Biochemist: The target is the cell division protein SepF from Intestinibaculum porci: MRNTLSILLVRAENTDVRVDIVSSLLAGQTIIVNYEDIAGADRKSIEDFISGAVFASDLHETQISDDIIIYGADVEGYTYADENEDYE

The starting nanobody, numbered sequentially like the target, is: QVQLVETGGGLVQAGGSLRLSCAASGNIDSISAMGWFRQAPGKQRELVAAIIGEDFVRYADSVKGRFTISRDNTKGSVYLQMNSLKPEDTAVYYCAALSRSGRGGHKTYWGRGTQVTVSS

Predicted starting complex, target first:
């Protein structure tokens, strides 16, 4: 493979992880964040912060499922195929 | 659902200053970040400065120490003070706002842009 994709997987447990996630994004990593263990205002706060860092860095985000979002430079091309099926 | 209007662009001599303003209207309560981007002809759009949340500020390296981003207390307006301007700062400057969607995502809204031209 010509390029090696490095993906960091993070389970968000509280708002403290947001600085580490943003630091990794700014260093050029693709990050998958699983929000299943955080909810309510704390989840909103971390999602807003990370999406703001993505916005400021001209990076992108794609929601993979209700709780899982991928962030990075080349993530616009991912398609959630099951979400696009007519089984809904 | 968010509209952005930029003002303050124009022609200025090198070494001069300009202050850009951006006013947001519509669903401004959903805005979680605002910032300024610029694009010169034939080049990719690049960050100039952004405010994320309440107080996290990011600048492009090329403008640090010369440009200052700020906002008023209503959070619907953002400003860019541009000092010590150089010809390479010549570009169209766009205000942008990141807004929460009612469907759980985030969406970026863009202004139409304002031309800044710095003559030598």
């Amino acid at each position: 493979m010509r390029n090696t994709l490095s993906i960091l997987l993070v389970r968000a447990e509280n708002t403290d992880v947001r600085v580490d996630i943003v630091s990794s994004l700014l260093a050029g990593q693709t990050i998958i964040v699983n929000y299943e263990d955080i909810a309510g205002a704390d989840r909103k706060s971390i999602e807003d912060f990370i999406s703001g860092a993505v916005f400021a860095s001209d990076l992108h985000e794609t929601q993979i499922s209700d709780d899982i979002i991928i962030y990075g430079a080349d993530v616009e091309g991912y398609t959630y195929a099951d979400e696009n099926e007519d089984y809904e | 659902q968010v509209q952005l209007v930029e003002t303050g662009g124009g022609l200025v001599q090198a070494g001069g200053s300009l202050r850009l303003s951006c006013a947001a209207s519509g669903n401004i309560d959903s805005i979680s970040a605002m910032g300024w981007f610029r694009q010169a002809p034939g080049k990719q759009r690049e960050l100039v400065a952004a405010i994320i949340g309440e107080d996290f500020v990011r600048y492009a390296d090329s403008v640090k120490g010369r440009f200052t981003i700020s906002r008023d207390n209503t959070k619907g307006s953002v400003y860019l003070q541009m000092n010590s301007l150089k010809p390479e700062d010549t570009a169209v400057y766009y205000c942008a706002a990141l807004s929460r969607s009612g469907r759980g995502g985030h969406k970026t809204y863009w202004g139409r842009g304002t031309q800044v031209t710095v003559s030598s």

Structural biologist: All the structures and binding effects here are computer predictions, not measurements.

Biochemist: What happens with valine in place of the binder's Ile52 and aspartate in place of Leu98?

Structural biologist: The pair is predicted to be neutral, so the starting design remains the template. In CDR2, valine keeps isoleucine's contacts with target Phe49 and Gly52. In CDR3, aspartate lies against target Ser51 and Phe55 as leucine does, adding hydrogen bonds to Ser51 and the Gly52 backbone. These may offset the cost of burying a charge.

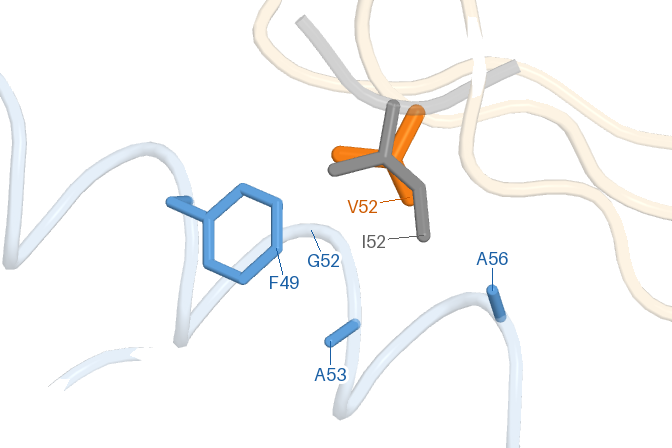
Valine in place of Ile52 near target Phe49 and Gly52, with the old side chain gray, the new one orange and target residues blue. Throughout, dashed lines are the polar contacts of just the one model drawn; a bond that most other predictions lack is treated as absent in the text.

Biochemist: And glutamate in place of Ser32, with aspartate in place of Gly35?

Structural biologist: This CDR1 mutant is predicted to bind far worse, and cannot be placed reliably on SepF. In the template, Ser32 rests against target Asp48 and Gly35 grazes target Phe55. Glutamate might repel the former, and aspartate might crowd the latter.

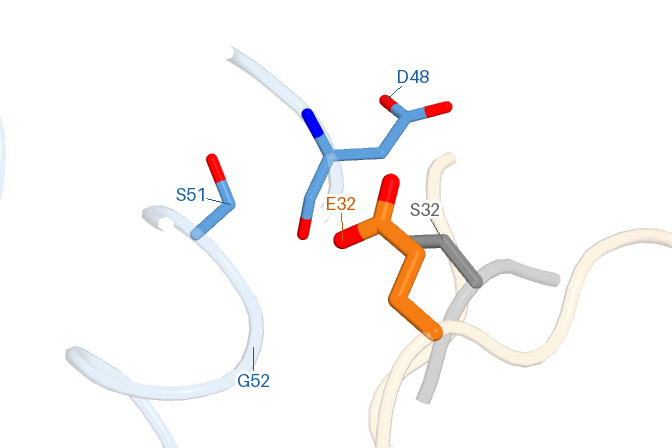
Glutamate in place of Ser32, with target Asp48, Ser51 and Gly52.

Biochemist: What about arginine in place of Gly104 and glutamate in place of Lys107?

Structural biologist: These CDR3 swaps are computed to be favorable, and the mutant becomes the template. Gly104 only brushes target Gln63, and neither Lys107 nor the new side chains touch SepF consistently in this model, so the contacts leave the gain unexplained.

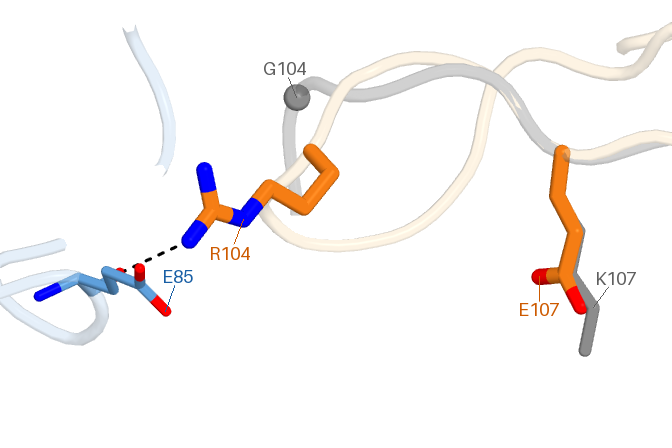
Arginine in place of Gly104 and glutamate in place of Lys107, with target Glu85 and the old binder overlaid on the new pose.

Biochemist: How does glutamine in place of Leu98 fare, alongside serine in place of Arg100?

Structural biologist: That is a poorer predicted binder, so the template stands. Glutamine keeps leucine's contacts and hydrogen-bonds to the backbone of target Ser51 and Gly52. Serine, also in CDR3, hydrogen-bonds to target Lys44 but gives up arginine's salt bridges with target Glu47 and Asp48, plausibly the greater cost.

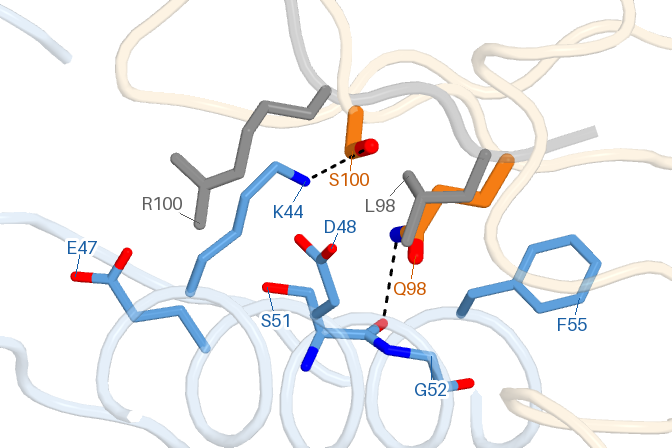
Glutamine in place of Leu98 and serine in place of Arg100, with target Lys44, Glu47, Asp48, Ser51 and Phe55.

Biochemist: Suppose we have glutamate in place of Phe56 and phenylalanine in place of Leu98.

Structural biologist: The combination is predicted to be deleterious. In CDR2, Phe56 covers target Val22 and Phe49, a hydrophobic patch that glutamate abandons. Phe98 reaches beyond leucine's partners to target Val54 and Glu61, and the pose shifts. The binder's framework gains contacts, but its Ile52 leaves target Phe49 and its Arg100 loses the salt bridge with target Glu47.

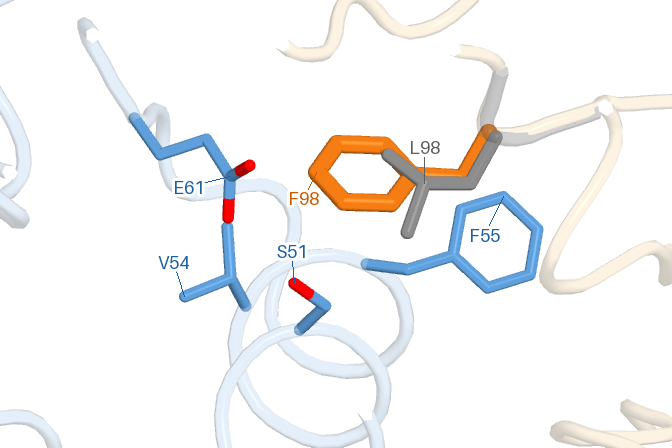
Phenylalanine in place of Leu98, with target Ser51, Val54, Phe55 and Glu61 and the old binder overlaid on the new pose.

Biochemist: And tyrosine in place of Arg58, plus arginine in place of His106?

Structural biologist: This mutant is predicted to bind worse than the template. In CDR2, Arg58 leans on target Leu26, whereas tyrosine just skims target Ala56. In CDR3, arginine keeps histidine's hydrogen bond to target Ser51 and forms a salt bridge with target Glu61, but drops the hydrogen bond to target Asp48. Either loss could matter.

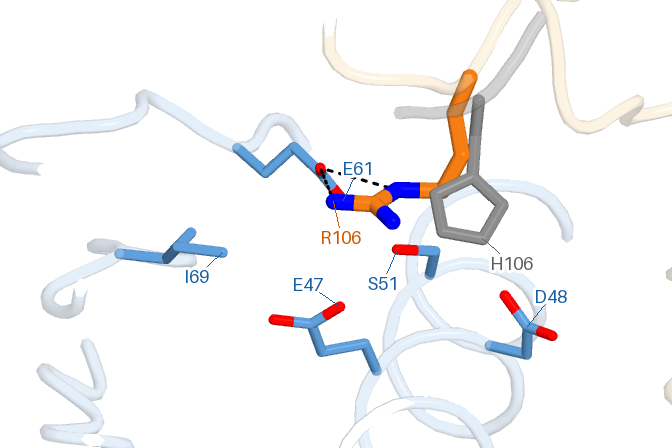
Arginine in place of His106, with target Asp48, Ser51 and Glu61.

Biochemist: What comes of valine in place of Ser32 and tyrosine in place of His106?

Structural biologist: A better predicted binder, which takes over as the template. Valine sits against target Asp48 as serine does. Tyrosine trades histidine's hydrogen bond with target Ser51 for bonds to the backbone of target Glu47 and Asp48, while still bonding to the Asp48 side chain and packing against Asp48 and Ser51. That closer fit may help, though valine could share the credit.

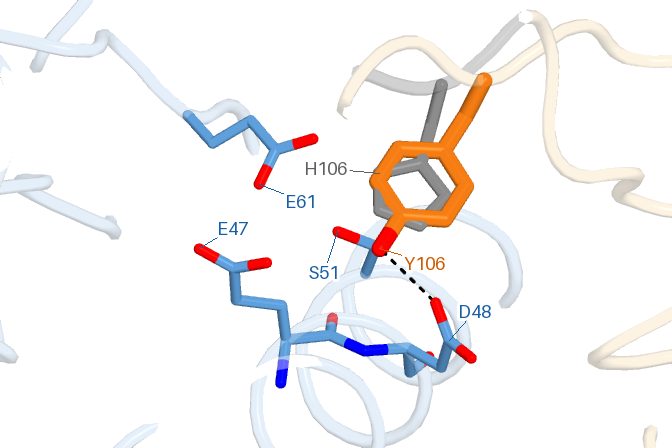
Tyrosine in place of His106, with target Glu47, Asp48 and Ser51.

Biochemist: How about tyrosine in place of Phe56, with valine in place of Gly105?

Structural biologist: Together they are predicted to be beneficial, and both enter the template. Tyrosine keeps phenylalanine's contacts with target Val22 and Phe49 but loses those with Val19 and Leu26. Neither residue at 105 touches SepF consistently. Valine might stiffen CDR3, but the contacts don't account for the improvement.

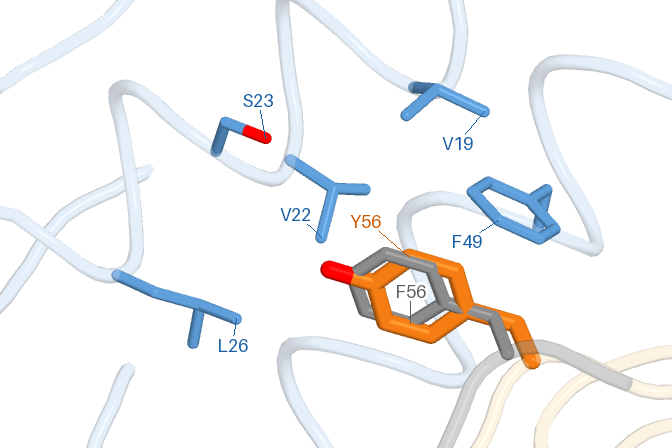
Tyrosine in place of Phe56, with target Val19, Val22, Leu26 and Phe49.

Biochemist: And threonine in place of Ala50, with phenylalanine in place of Tyr106?

Structural biologist: That pair is computed to be strongly unfavorable. Phenylalanine still rests on target Asp48 and Ser51, but without a hydroxyl it loses the hydrogen bonds to Asp48, a likely cause. In CDR2, threonine presses on target Ala56, which alanine scarcely reaches, so crowding is also possible.

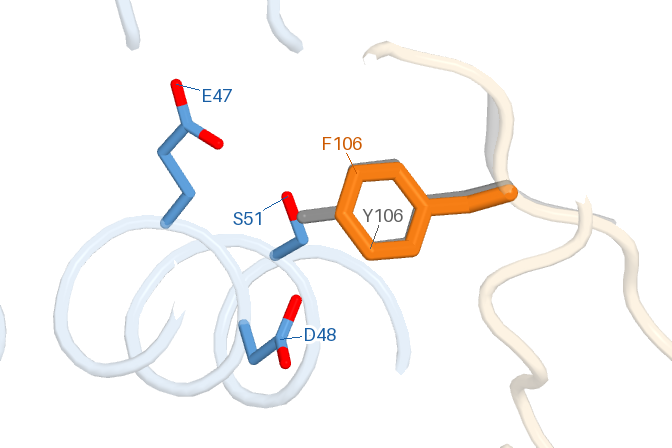
Phenylalanine in place of Tyr106, with target Glu47, Asp48 and Ser51.

Biochemist: What do isoleucine in place of Leu98 and serine in place of Thr108 do?

Structural biologist: The mutant is predicted to bind much worse. Both CDR3 positions still touch target Phe55, but isoleucine loses leucine's contact with target Ser51. Binder Ala33 also comes off Phe55, while binder Trp110 meets it. Isoleucine branches nearer the backbone and serine lacks threonine's methyl, so either may spoil the fit around that ring.

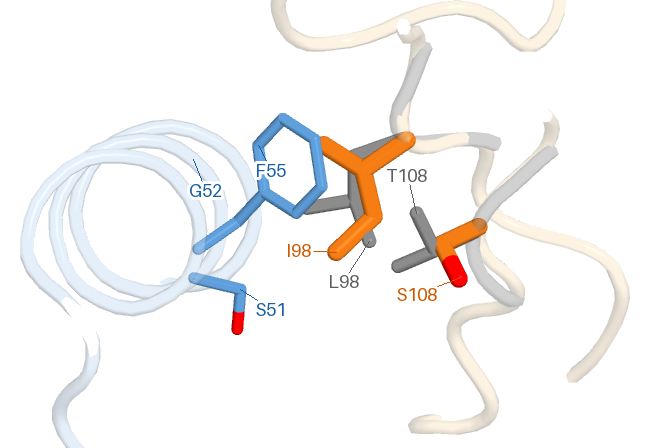
Isoleucine in place of Leu98 and serine in place of Thr108, with target Ser51, Gly52 and Phe55.

Biochemist: Now take phenylalanine in place of Ala33 and leucine in place of Arg104.

Structural biologist: This is a far poorer predicted binder. In the current template, Arg104 does reach SepF, lying against Glu47 and Ile69 and forming salt bridges with Glu47 and Glu61. Leucine keeps the packing and adds target Gln63, but cannot pair with acids. In CDR1, Phe33 spreads beyond alanine's partner, target Phe55, onto Gly52 and Ala56. Its bulk may disturb the fit, since binder Leu98, Arg100 and Tyr106 also lose interactions.

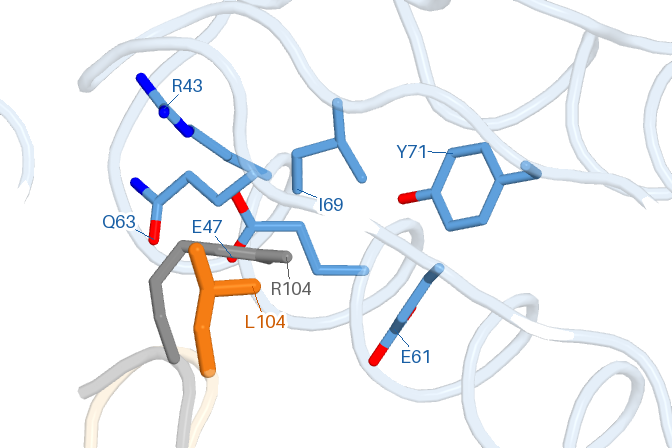
Leucine in place of Arg104, with target Glu47, Glu61, Gln63 and Ile69.

Biochemist: And serine in place of Asp29, with alanine in place of Ser99?

Structural biologist: These are predicted to be neutral, and the template is unchanged. Neither position, in CDR1 and CDR3 respectively, has a lasting contact with SepF before or after, which fits that indifference.

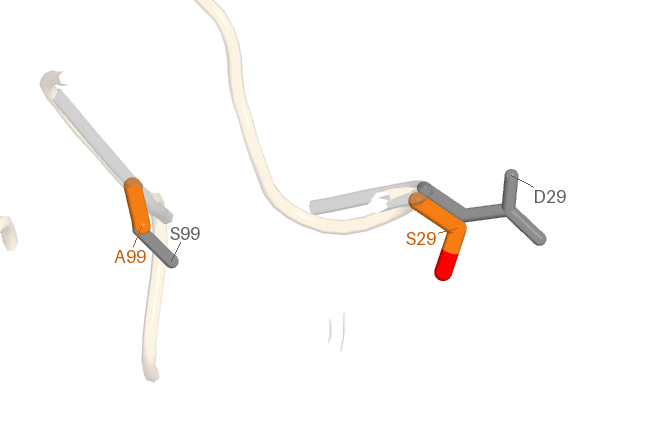
Serine in place of Asp29 and alanine in place of Ser99, with no target residue near enough to draw.

Biochemist: What about proline in place of Val57 and valine in place of Arg58?

Structural biologist: The mutant is predicted to bind about as well, and we keep the template. CDR2 position 57 makes no stable contact either way. Val58 only grazes target Leu26, where arginine rests, so that contact seems dispensable.

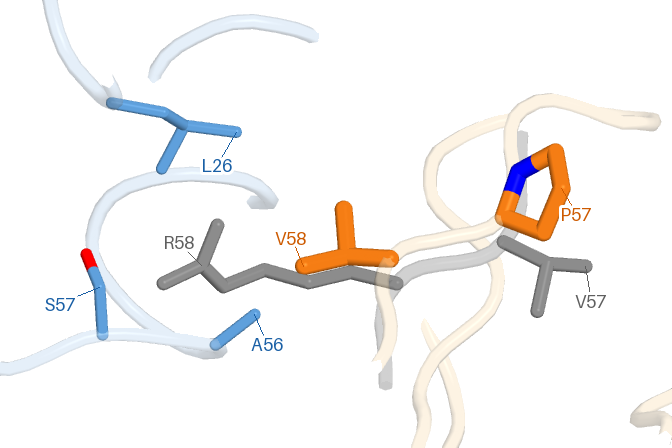
Proline in place of Val57 and valine in place of Arg58, with target Leu26, Ala56 and Ser57.

Biochemist: And leucine in place of Gly35, together with serine in place of Ile52?

Structural biologist: They are predicted to be highly deleterious, leaving no trustworthy model of the complex. Serine probably cannot replace isoleucine's hydrophobic cover of target Phe49, Gly52 and Ala53. Leucine, like aspartate earlier, may find no room where glycine skirts target Phe55.

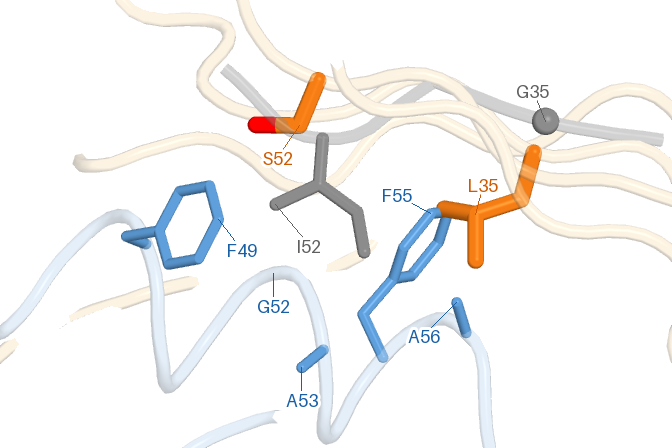
Leucine in place of Gly35 and serine in place of Ile52, overlaid on the template's pose, with target Phe49, Gly52, Ala53 and Phe55.

Biochemist: How do isoleucine in place of Val32 and leucine in place of Ile52 compare?

Structural biologist: They are computed to be unfavorable. Position 32 still meets target Asp48, and position 52 still covers target Phe49, Gly52 and Ala53. However, binder Tyr106 loses its hydrogen bond to the Asp48 backbone, suggesting that small shape changes can unsettle neighbors.

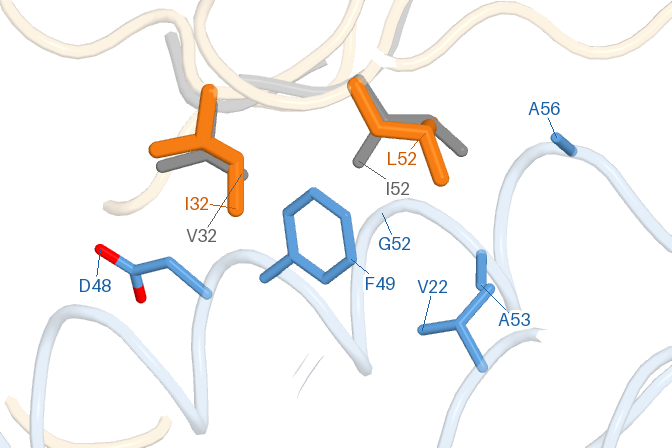
Isoleucine in place of Val32 and leucine in place of Ile52, with target Asp48, Phe49, Gly52 and Ala53.

Biochemist: What of isoleucine in place of Ala33 and isoleucine in place of Leu98?

Structural biologist: Here the nanobody is predicted to bind far worse, with no dependable placement on SepF. Both template residues touch target Phe55, and Leu98 also meets target Ser51. Branched replacements may crowd the ring, though neither swap is seen alone.

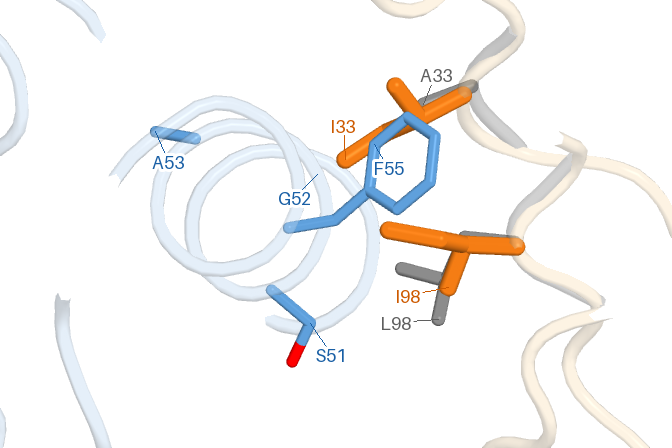
Isoleucine in place of both Ala33 and Leu98, overlaid on the template's pose, with target Ser51, Gly52 and Phe55.

Biochemist: And glutamate in place of Arg100, with threonine in place of Arg104?

Structural biologist: That makes a much poorer predicted binder. Glutamate turns arginine's like-charge encounter with target Lys44 into a salt bridge, but now faces target Asp48. Threonine hardly reaches target Glu47 and Gln63. The arginines' salt bridges with target Glu47, Asp48 and Glu61 all disappear, which probably outweighs the new pairing.

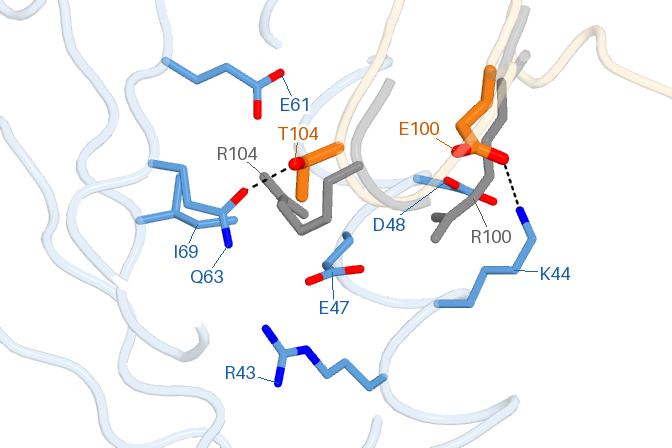
Glutamate in place of Arg100 and threonine in place of Arg104, with target Lys44, Glu47, Asp48, Glu61 and Gln63.

Biochemist: Which design comes out best overall?

Structural biologist: The template carrying Val32, Tyr56, Arg104, Val105, Tyr106 and Glu107. It is predicted to bind far better than the start, with moderate confidence in its interface: QVQLVETGGGLVQAGGSLRLSCAASGNIDSIVAMGWFRQAPGKQRELVAAIIGEDYVRYADSVKGRFTISRDNTKGSVYLQMNSLKPEDTAVYYCAALSRSGRRVYETYWGRGTQVTVSS

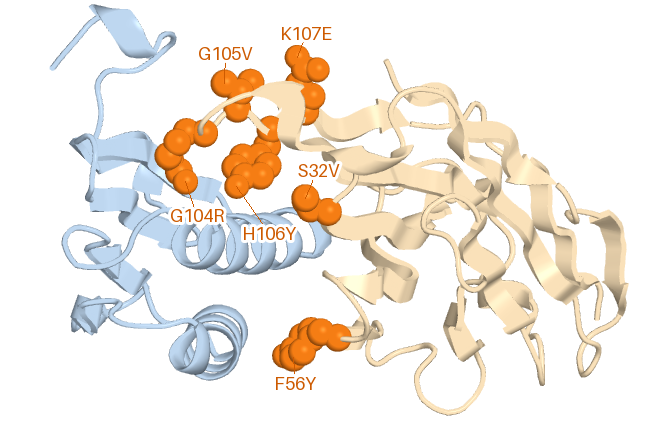
The final complex, with SepF pale blue, the nanobody pale orange and the side chains that differ from the start as orange spheres.

Biochemist: So what does SepF want from a binder?

Structural biologist: Since the swaps come in pairs, individual preferences are inferences. The predictions favor a snug fit along the helix bearing target Phe49 and Phe55. Binder Ala33, Ala96, Leu98, Thr108 and framework Phe37 surround Phe55, while Ile52 and aromatic Tyr56 cover Phe49. For the acidic patch of target Glu47, Asp48 and Glu61, they favor arginines at binder positions 100 and 104, a hydrogen-bonding tyrosine at 106 and compact valine at 32.

Binder positions 29, 57, 58 and 99 appear more forgiving. The predictions argue against enlarging Ala33 or Gly35, putting isoleucine at 98 or acids at 32, 56 or 100, and removing Tyr106's hydroxyl or the arginine charges facing the target's acids.